Mutating a nanobody against a phage tail assembly protein

The target was a phage tail assembly protein, or possibly one domain of it: MAEIERVKIIPLTVPLEDVTQKTRYEQLELKAPTLSQAEQFYEKQAASTSLAAMRLLIALVSGTRESVLQPMDFIDFRKCEEYLLGFLTWKP

The starting nanobody, numbered sequentially rather than by an antibody scheme, was: QLQLVESGGGLVQAGGSMRLSCAASRNTILDVMGWHRQAPGKQRELVAKIARFATNYADSVKGRFTISRDNTKNTVYLQMNSLKVEDTAVYYCAAESLRTYETYWGQGTQVTVSS

All structures and binding effects described here were predicted by computation, and none was measured.

The first mutant, F53Y in CDR2, ranked higher than the starting nanobody. The start could not be placed reliably on the target, whereas the mutant settled with Y53 against the target's helical residue Y42. Tyrosine adds only a hydroxyl, which may suit a partly exposed site while preserving aromatic packing. This mutant became the parent sequence, the base for further mutations.

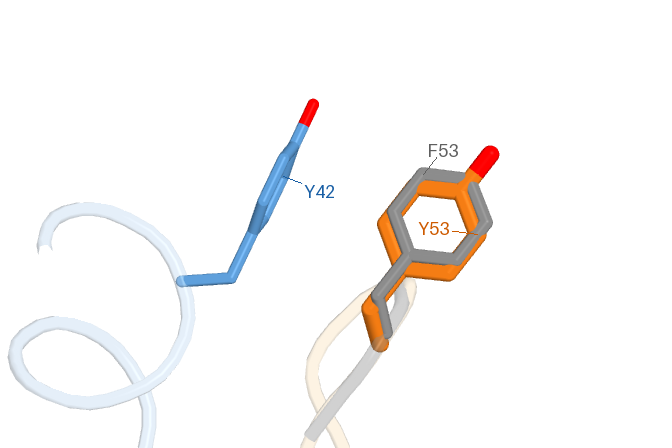
F53Y is shown beside target Y42, with the old side chain gray, the new one orange and the target blue. These views use one predicted model apiece and draw its polar contacts as dashes; the text follows the consensus of the predictions, so the two can differ.

R99K, in CDR3, left the ranking about the same and was not kept. Both residues made a backbone hydrogen bond with target R78, and such a bond plausibly depends little on which long, positive side chain is present.

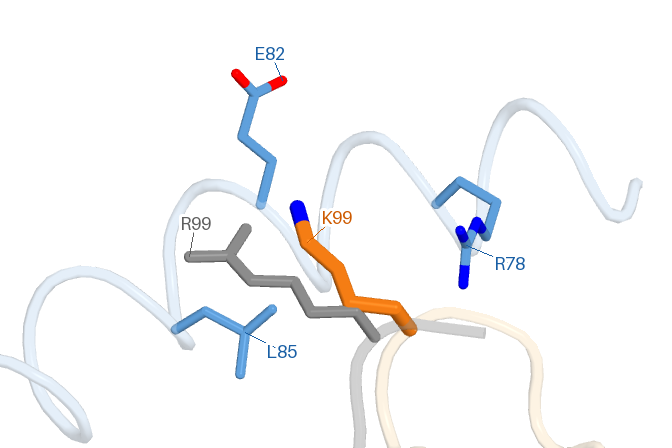
R99K is shown with target R78, E82 and L85.

T55A, in CDR2, was computed to be roughly neutral and was set aside. Either side chain only grazed target A46. Elsewhere, binder K49 and N56 gained packing on target A46 and A47, respectively, while binder E96 lost a hydrogen bond to the backbone of target S50, changes that may have offset each other.

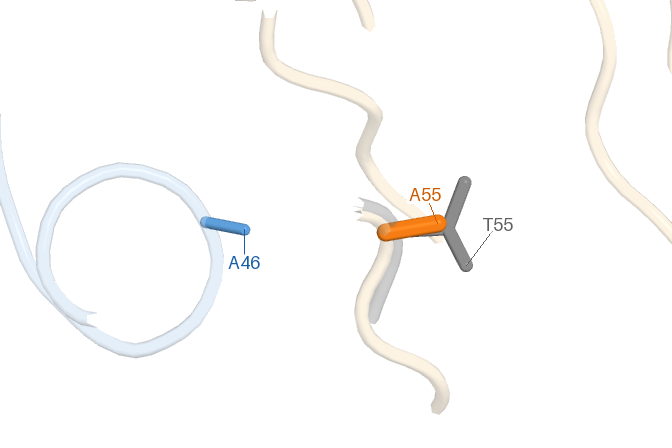
T55A is shown beside target A46.

The CDR2 mutant A54I ranked lower than the parent sequence. Alanine had rested against target E43, but with isoleucine no dependable binding mode emerged. A branched side chain may be too bulky so close to the helix.

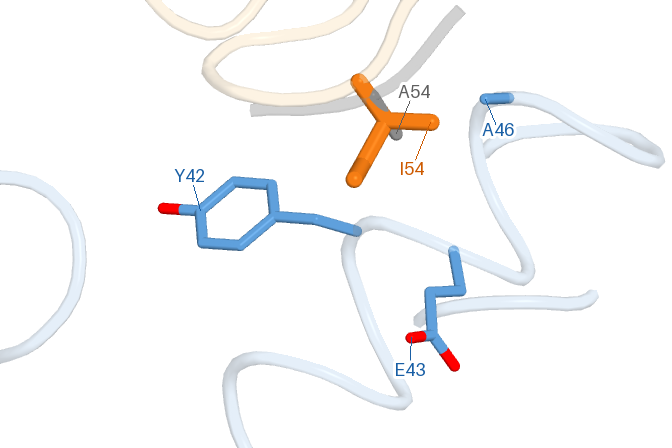
A54I is shown with target Y42, E43 and A46.

With Y53L, the modelled interface deteriorated. The tyrosine had packed against target Y42, and its replacement left the nanobody's placement uncertain. Leucine is hydrophobic but lacks a flat ring and a hydroxyl, suggesting that hydrophobicity alone was insufficient.

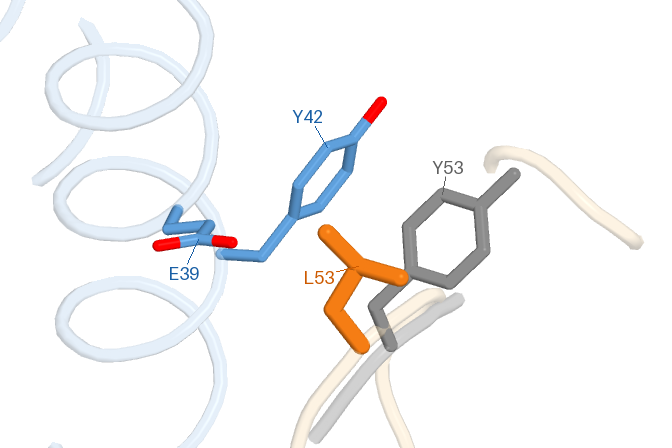
Y53L is shown with target E39 and Y42.

A54R was computed to be unfavorable. Arginine could in principle pair with target E43, which alanine had touched, yet the mutant had no well-defined position on the target. Together with A54I, this suggested that small size mattered more here than complementary charge.

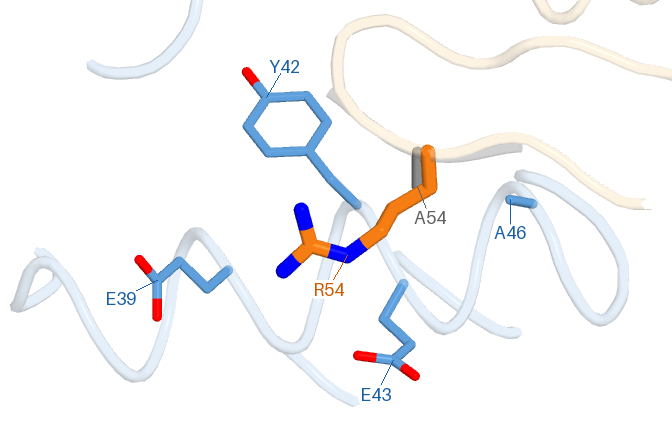
A54R is shown with target E39, Y42, E43 and A46.

The triple mutant T55A/S97P/R99K ranked higher and became the parent sequence. Binder K99 kept the backbone hydrogen bond to target R78, adding a salt bridge with target E82 and packing on L85. Binder A55 still skimmed target A46, and position 97 made no lasting contact before or after. The neighboring changes seen with T55A recurred, and binder Y101 lost its packing on target F77. Proline may have stiffened CDR3 and positioned the lysine, since the other two mutations had been neutral individually. However, S97P was never tested alone, so the gain belonged to the combination.

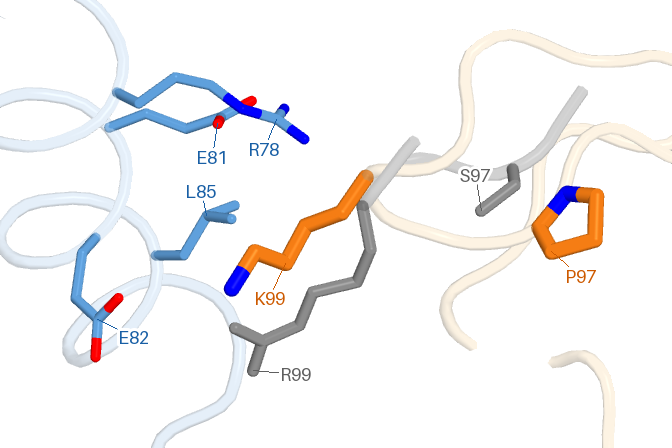
R99K and S97P are shown with target R78, E81, E82 and L85.

K49V, in CDR2, ranked far lower than this new parent sequence. Lysine had lain against target A46 and hydrogen-bonded to the backbone of target S48, whereas the valine mutant could not be placed with confidence. Short and nonpolar, valine probably lacked both the reach and the hydrogen-bond donor needed at this end of the helix.

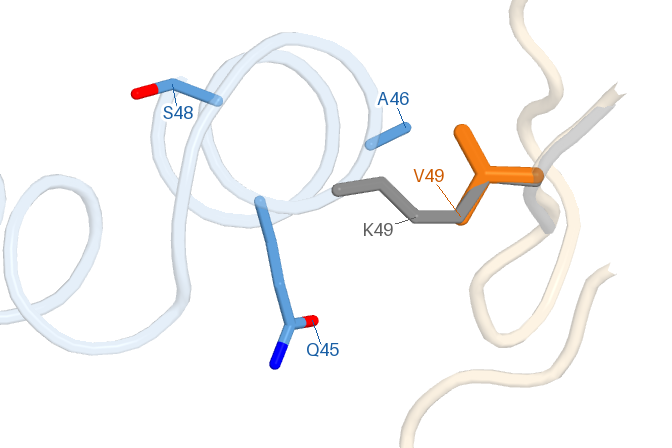
K49V is shown laid onto the parent sequence's pose, with target Q45, A46 and S48.

The modelled interface deteriorated with T28I/P97S/K99F. Binder positions 28, in CDR1, and 97 had no persistent target contact in either form. F99 packed against target L85 and T89, but the salt bridge to E82 and the backbone bond to R78 were gone. Trading polar contacts for nonpolar ones may have been costly, although removing the proline or changing CDR1 could also have contributed.

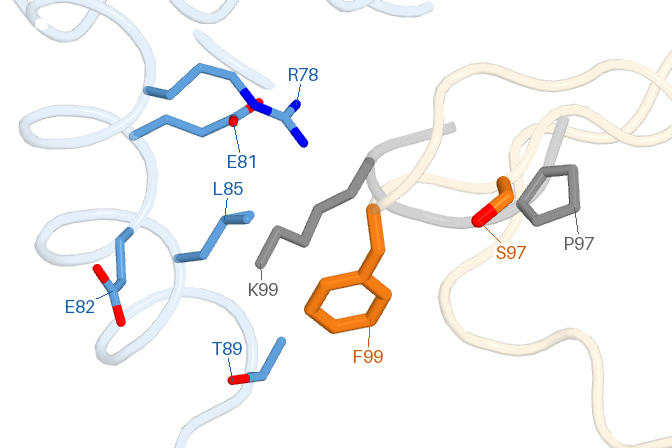
K99F and P97S are shown with target R78, E81, E82, L85 and T89.

Y101A, in CDR3, was computed to be strongly unfavorable. Tyrosine had packed against target S50 and L51 and hydrogen-bonded to E81, while alanine made no stable contact. Hydrogen bonds from binder E96 to target S50 and from binder K99 to target R78 also disappeared. This single mutation suggested that the tyrosine both bridged two target helices and steadied its own loop.

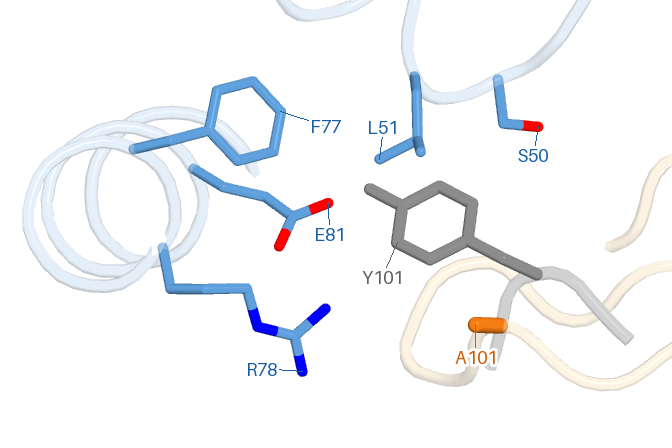
Y101A is shown with target S50, L51, F77, R78 and E81.

L30I/N56I/Y101D ranked far lower. The nanobody shifted, and its residue 30 exchanged packing on target T89 for packing on Y42, L85 and L88 and a backbone hydrogen bond to Q45. Binder I56 only brushed target A46, where asparagine had packed on A46 and A47. Binder D101 held none of the tyrosine's contacts, K49 lost target A46 and S48, and binder E96 lost its bond to target S50. Aspartate may have been repelled by target E81, but its share of the damage could not be isolated.

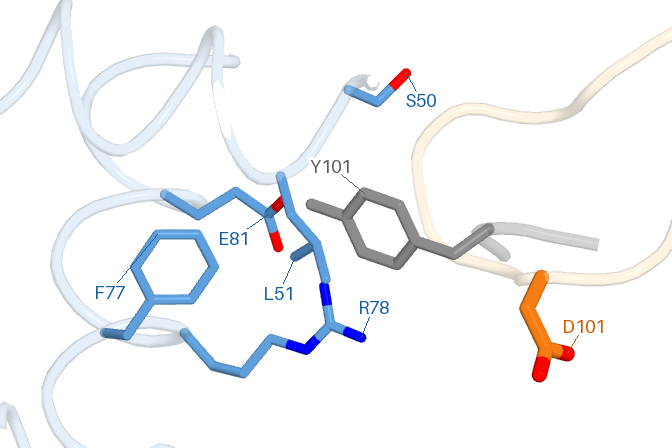
Y101D is shown with target S50, L51, F77, R78 and E81.

With A54V/E96L/K99D, the modelled interface deteriorated sharply, and no reliable arrangement of the complex remained. Each mutation offered a possible cause. Valine added bulk beside target Y42 and E43, leucine removed the group that could hydrogen-bond to target S50, and aspartate put a negative charge where lysine had paired with target E82.

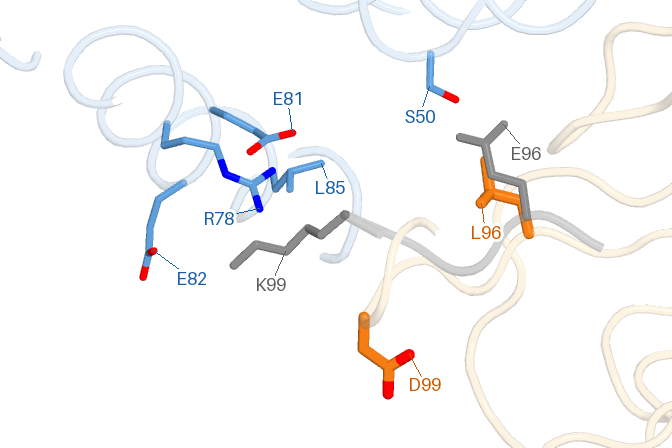
K99D and E96L are shown laid onto the parent sequence's pose, with target S50, R78, E81, E82 and L85.

Y53M ranked lower. Methionine still packed against target Y42, so the contacts alone did not explain the drop. A flexible chain may have matched that aromatic surface less well than a rigid ring.

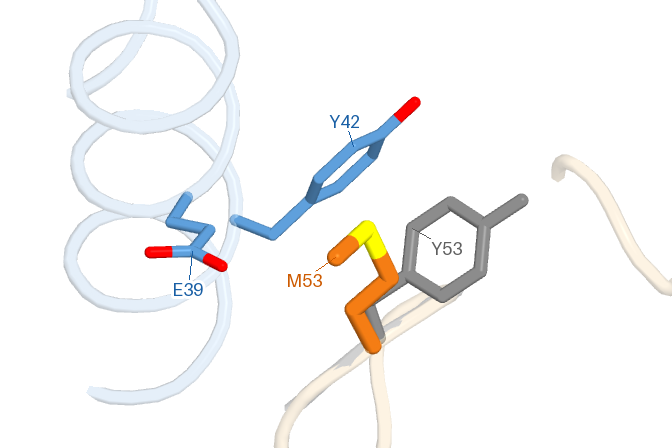
Y53M is shown with target E39 and Y42.

Y57E, in CDR2, ranked far higher and was carried forward into the parent sequence. Neither residue made a sustained contact with the target, so direct contacts did not account for the gain. An effect on loop conformation or longer-range electrostatics was possible but unproven.

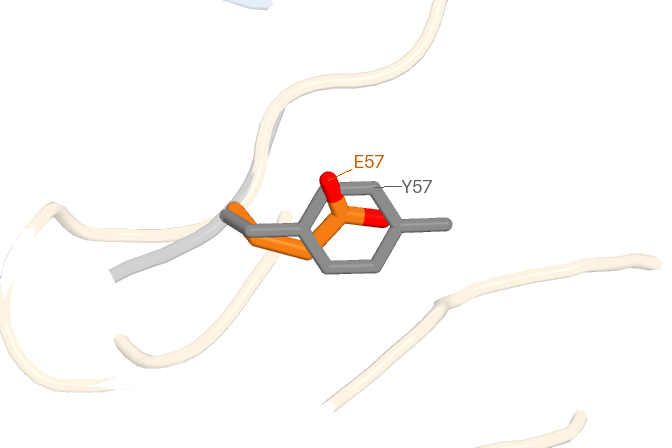
Y57E is shown with no target residue near enough to be drawn.

R52L/Y53T/Y101W was computed to be highly unfavorable. Binder L52 retained packing on target Y42 but lost arginine's hydrogen bond to the backbone of target L88, and binder T53 only grazed target E39 and Y42. Binder W101 lay against target L51, F74, F77 and R78, without tyrosine's hydrogen bond to E81. Binder K49, A51 and L98 gained contacts, but A54 lost target Y42, and K99 lost its bonds to target R78 and E82. The new contacts apparently could not make up for those surrendered.

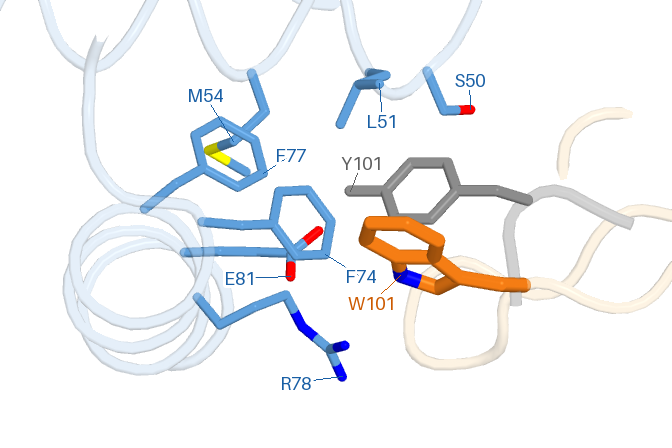
Y101W is shown with target S50, L51, M54, F74, F77, R78 and E81.

The modelled interface deteriorated greatly with Y53F/L98F/K99P. Binder F53 still met target Y42, and F98 packed against target F41, S50 and L85, where leucine had only skimmed L85 and T89. Binder P99 kept target L85 but lost the bonds to R78 and E82, consistent with proline having neither a charge nor a backbone NH. Binder K49 gained a hydrogen bond to the backbone of target Q45, while binder L30 and Y101 lost packing on target T89 and E81, respectively. Proline was a plausible cause, though it was not tested separately.

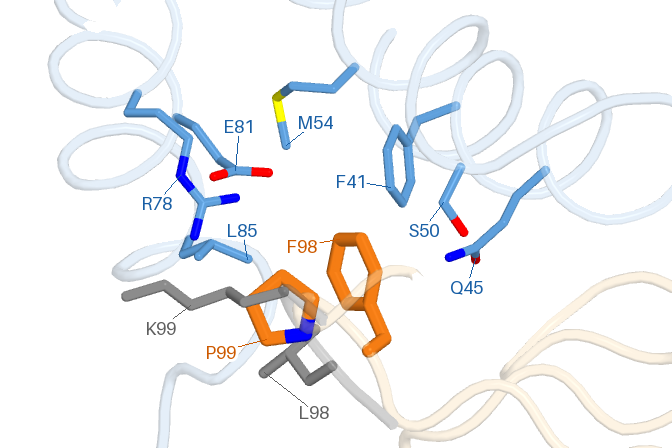
L98F and K99P are shown with target F41, Q45, S50, M54, R78, E81 and L85.

K49L/A55V/L98Y ranked about level with the parent sequence and was not adopted. The nanobody took up a different pose. Its residue 49 left target A46 and S48 for G63, V55 formed a backbone hydrogen bond to target Q37, and Y98 lightly touched target K44, A47 and S48. The similar ranking therefore did not show that the original interface tolerated these mutations.

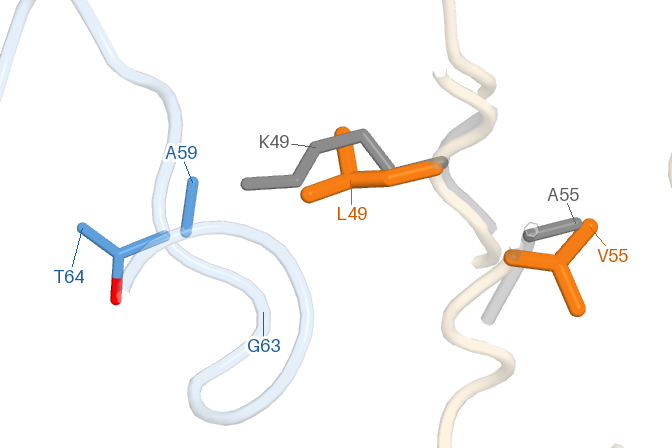
K49L and A55V are shown with target A59, G63 and T64, with the old binder laid onto the new pose.

The best design overall carried F53Y/T55A/Y57E/S97P/R99K, ranked far higher than the start and had a confidently predicted interface. Its sequence was: QLQLVESGGGLVQAGGSMRLSCAASRNTILDVMGWHRQAPGKQRELVAKIARYAANEADSVKGRFTISRDNTKNTVYLQMNSLKVEDTAVYYCAAEPLKTYETYWGQGTQVTVSS

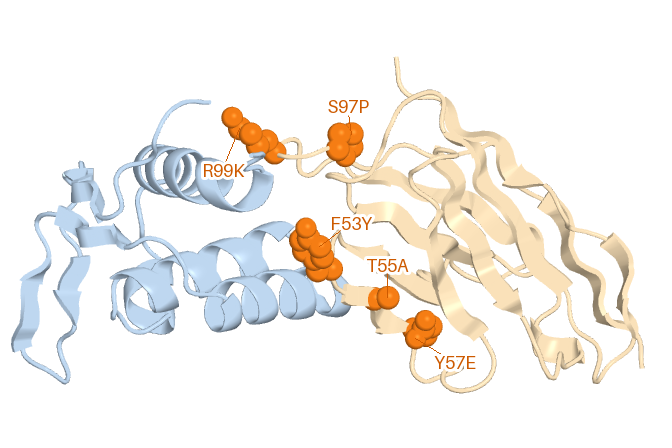
The whole final complex is shown with the target pale blue, the binder pale orange and the side chains that differ from the start as orange spheres.

Against this target, the predictions favored a CDR2 fitted closely to the helix running from target Y42 to S48. On the binder, that meant tyrosine at 53, a small alanine at 54, and a long hydrogen-bond donor, lysine, at 49. Binder R52 packed on target Y42 and reached the backbone of L88, while binder L30, V32, A51 and N56 supplied surrounding packing.

In CDR3, the predictions favored tyrosine at 101, spanning target S50, L51, R78 and E81, and lysine at 99, paired with target E82, with binder E96 hydrogen-bonded to target S50. Away from direct contact, they favored glutamate at binder position 57 and, as part of a combination, proline at 97. They disfavored bulk at 54, nonaromatic residues at 53, valine at 49, loss of the ring at 101, and combinations that gave up the polar contacts of binder K99 or Y101 for more hydrophobic packing at this site.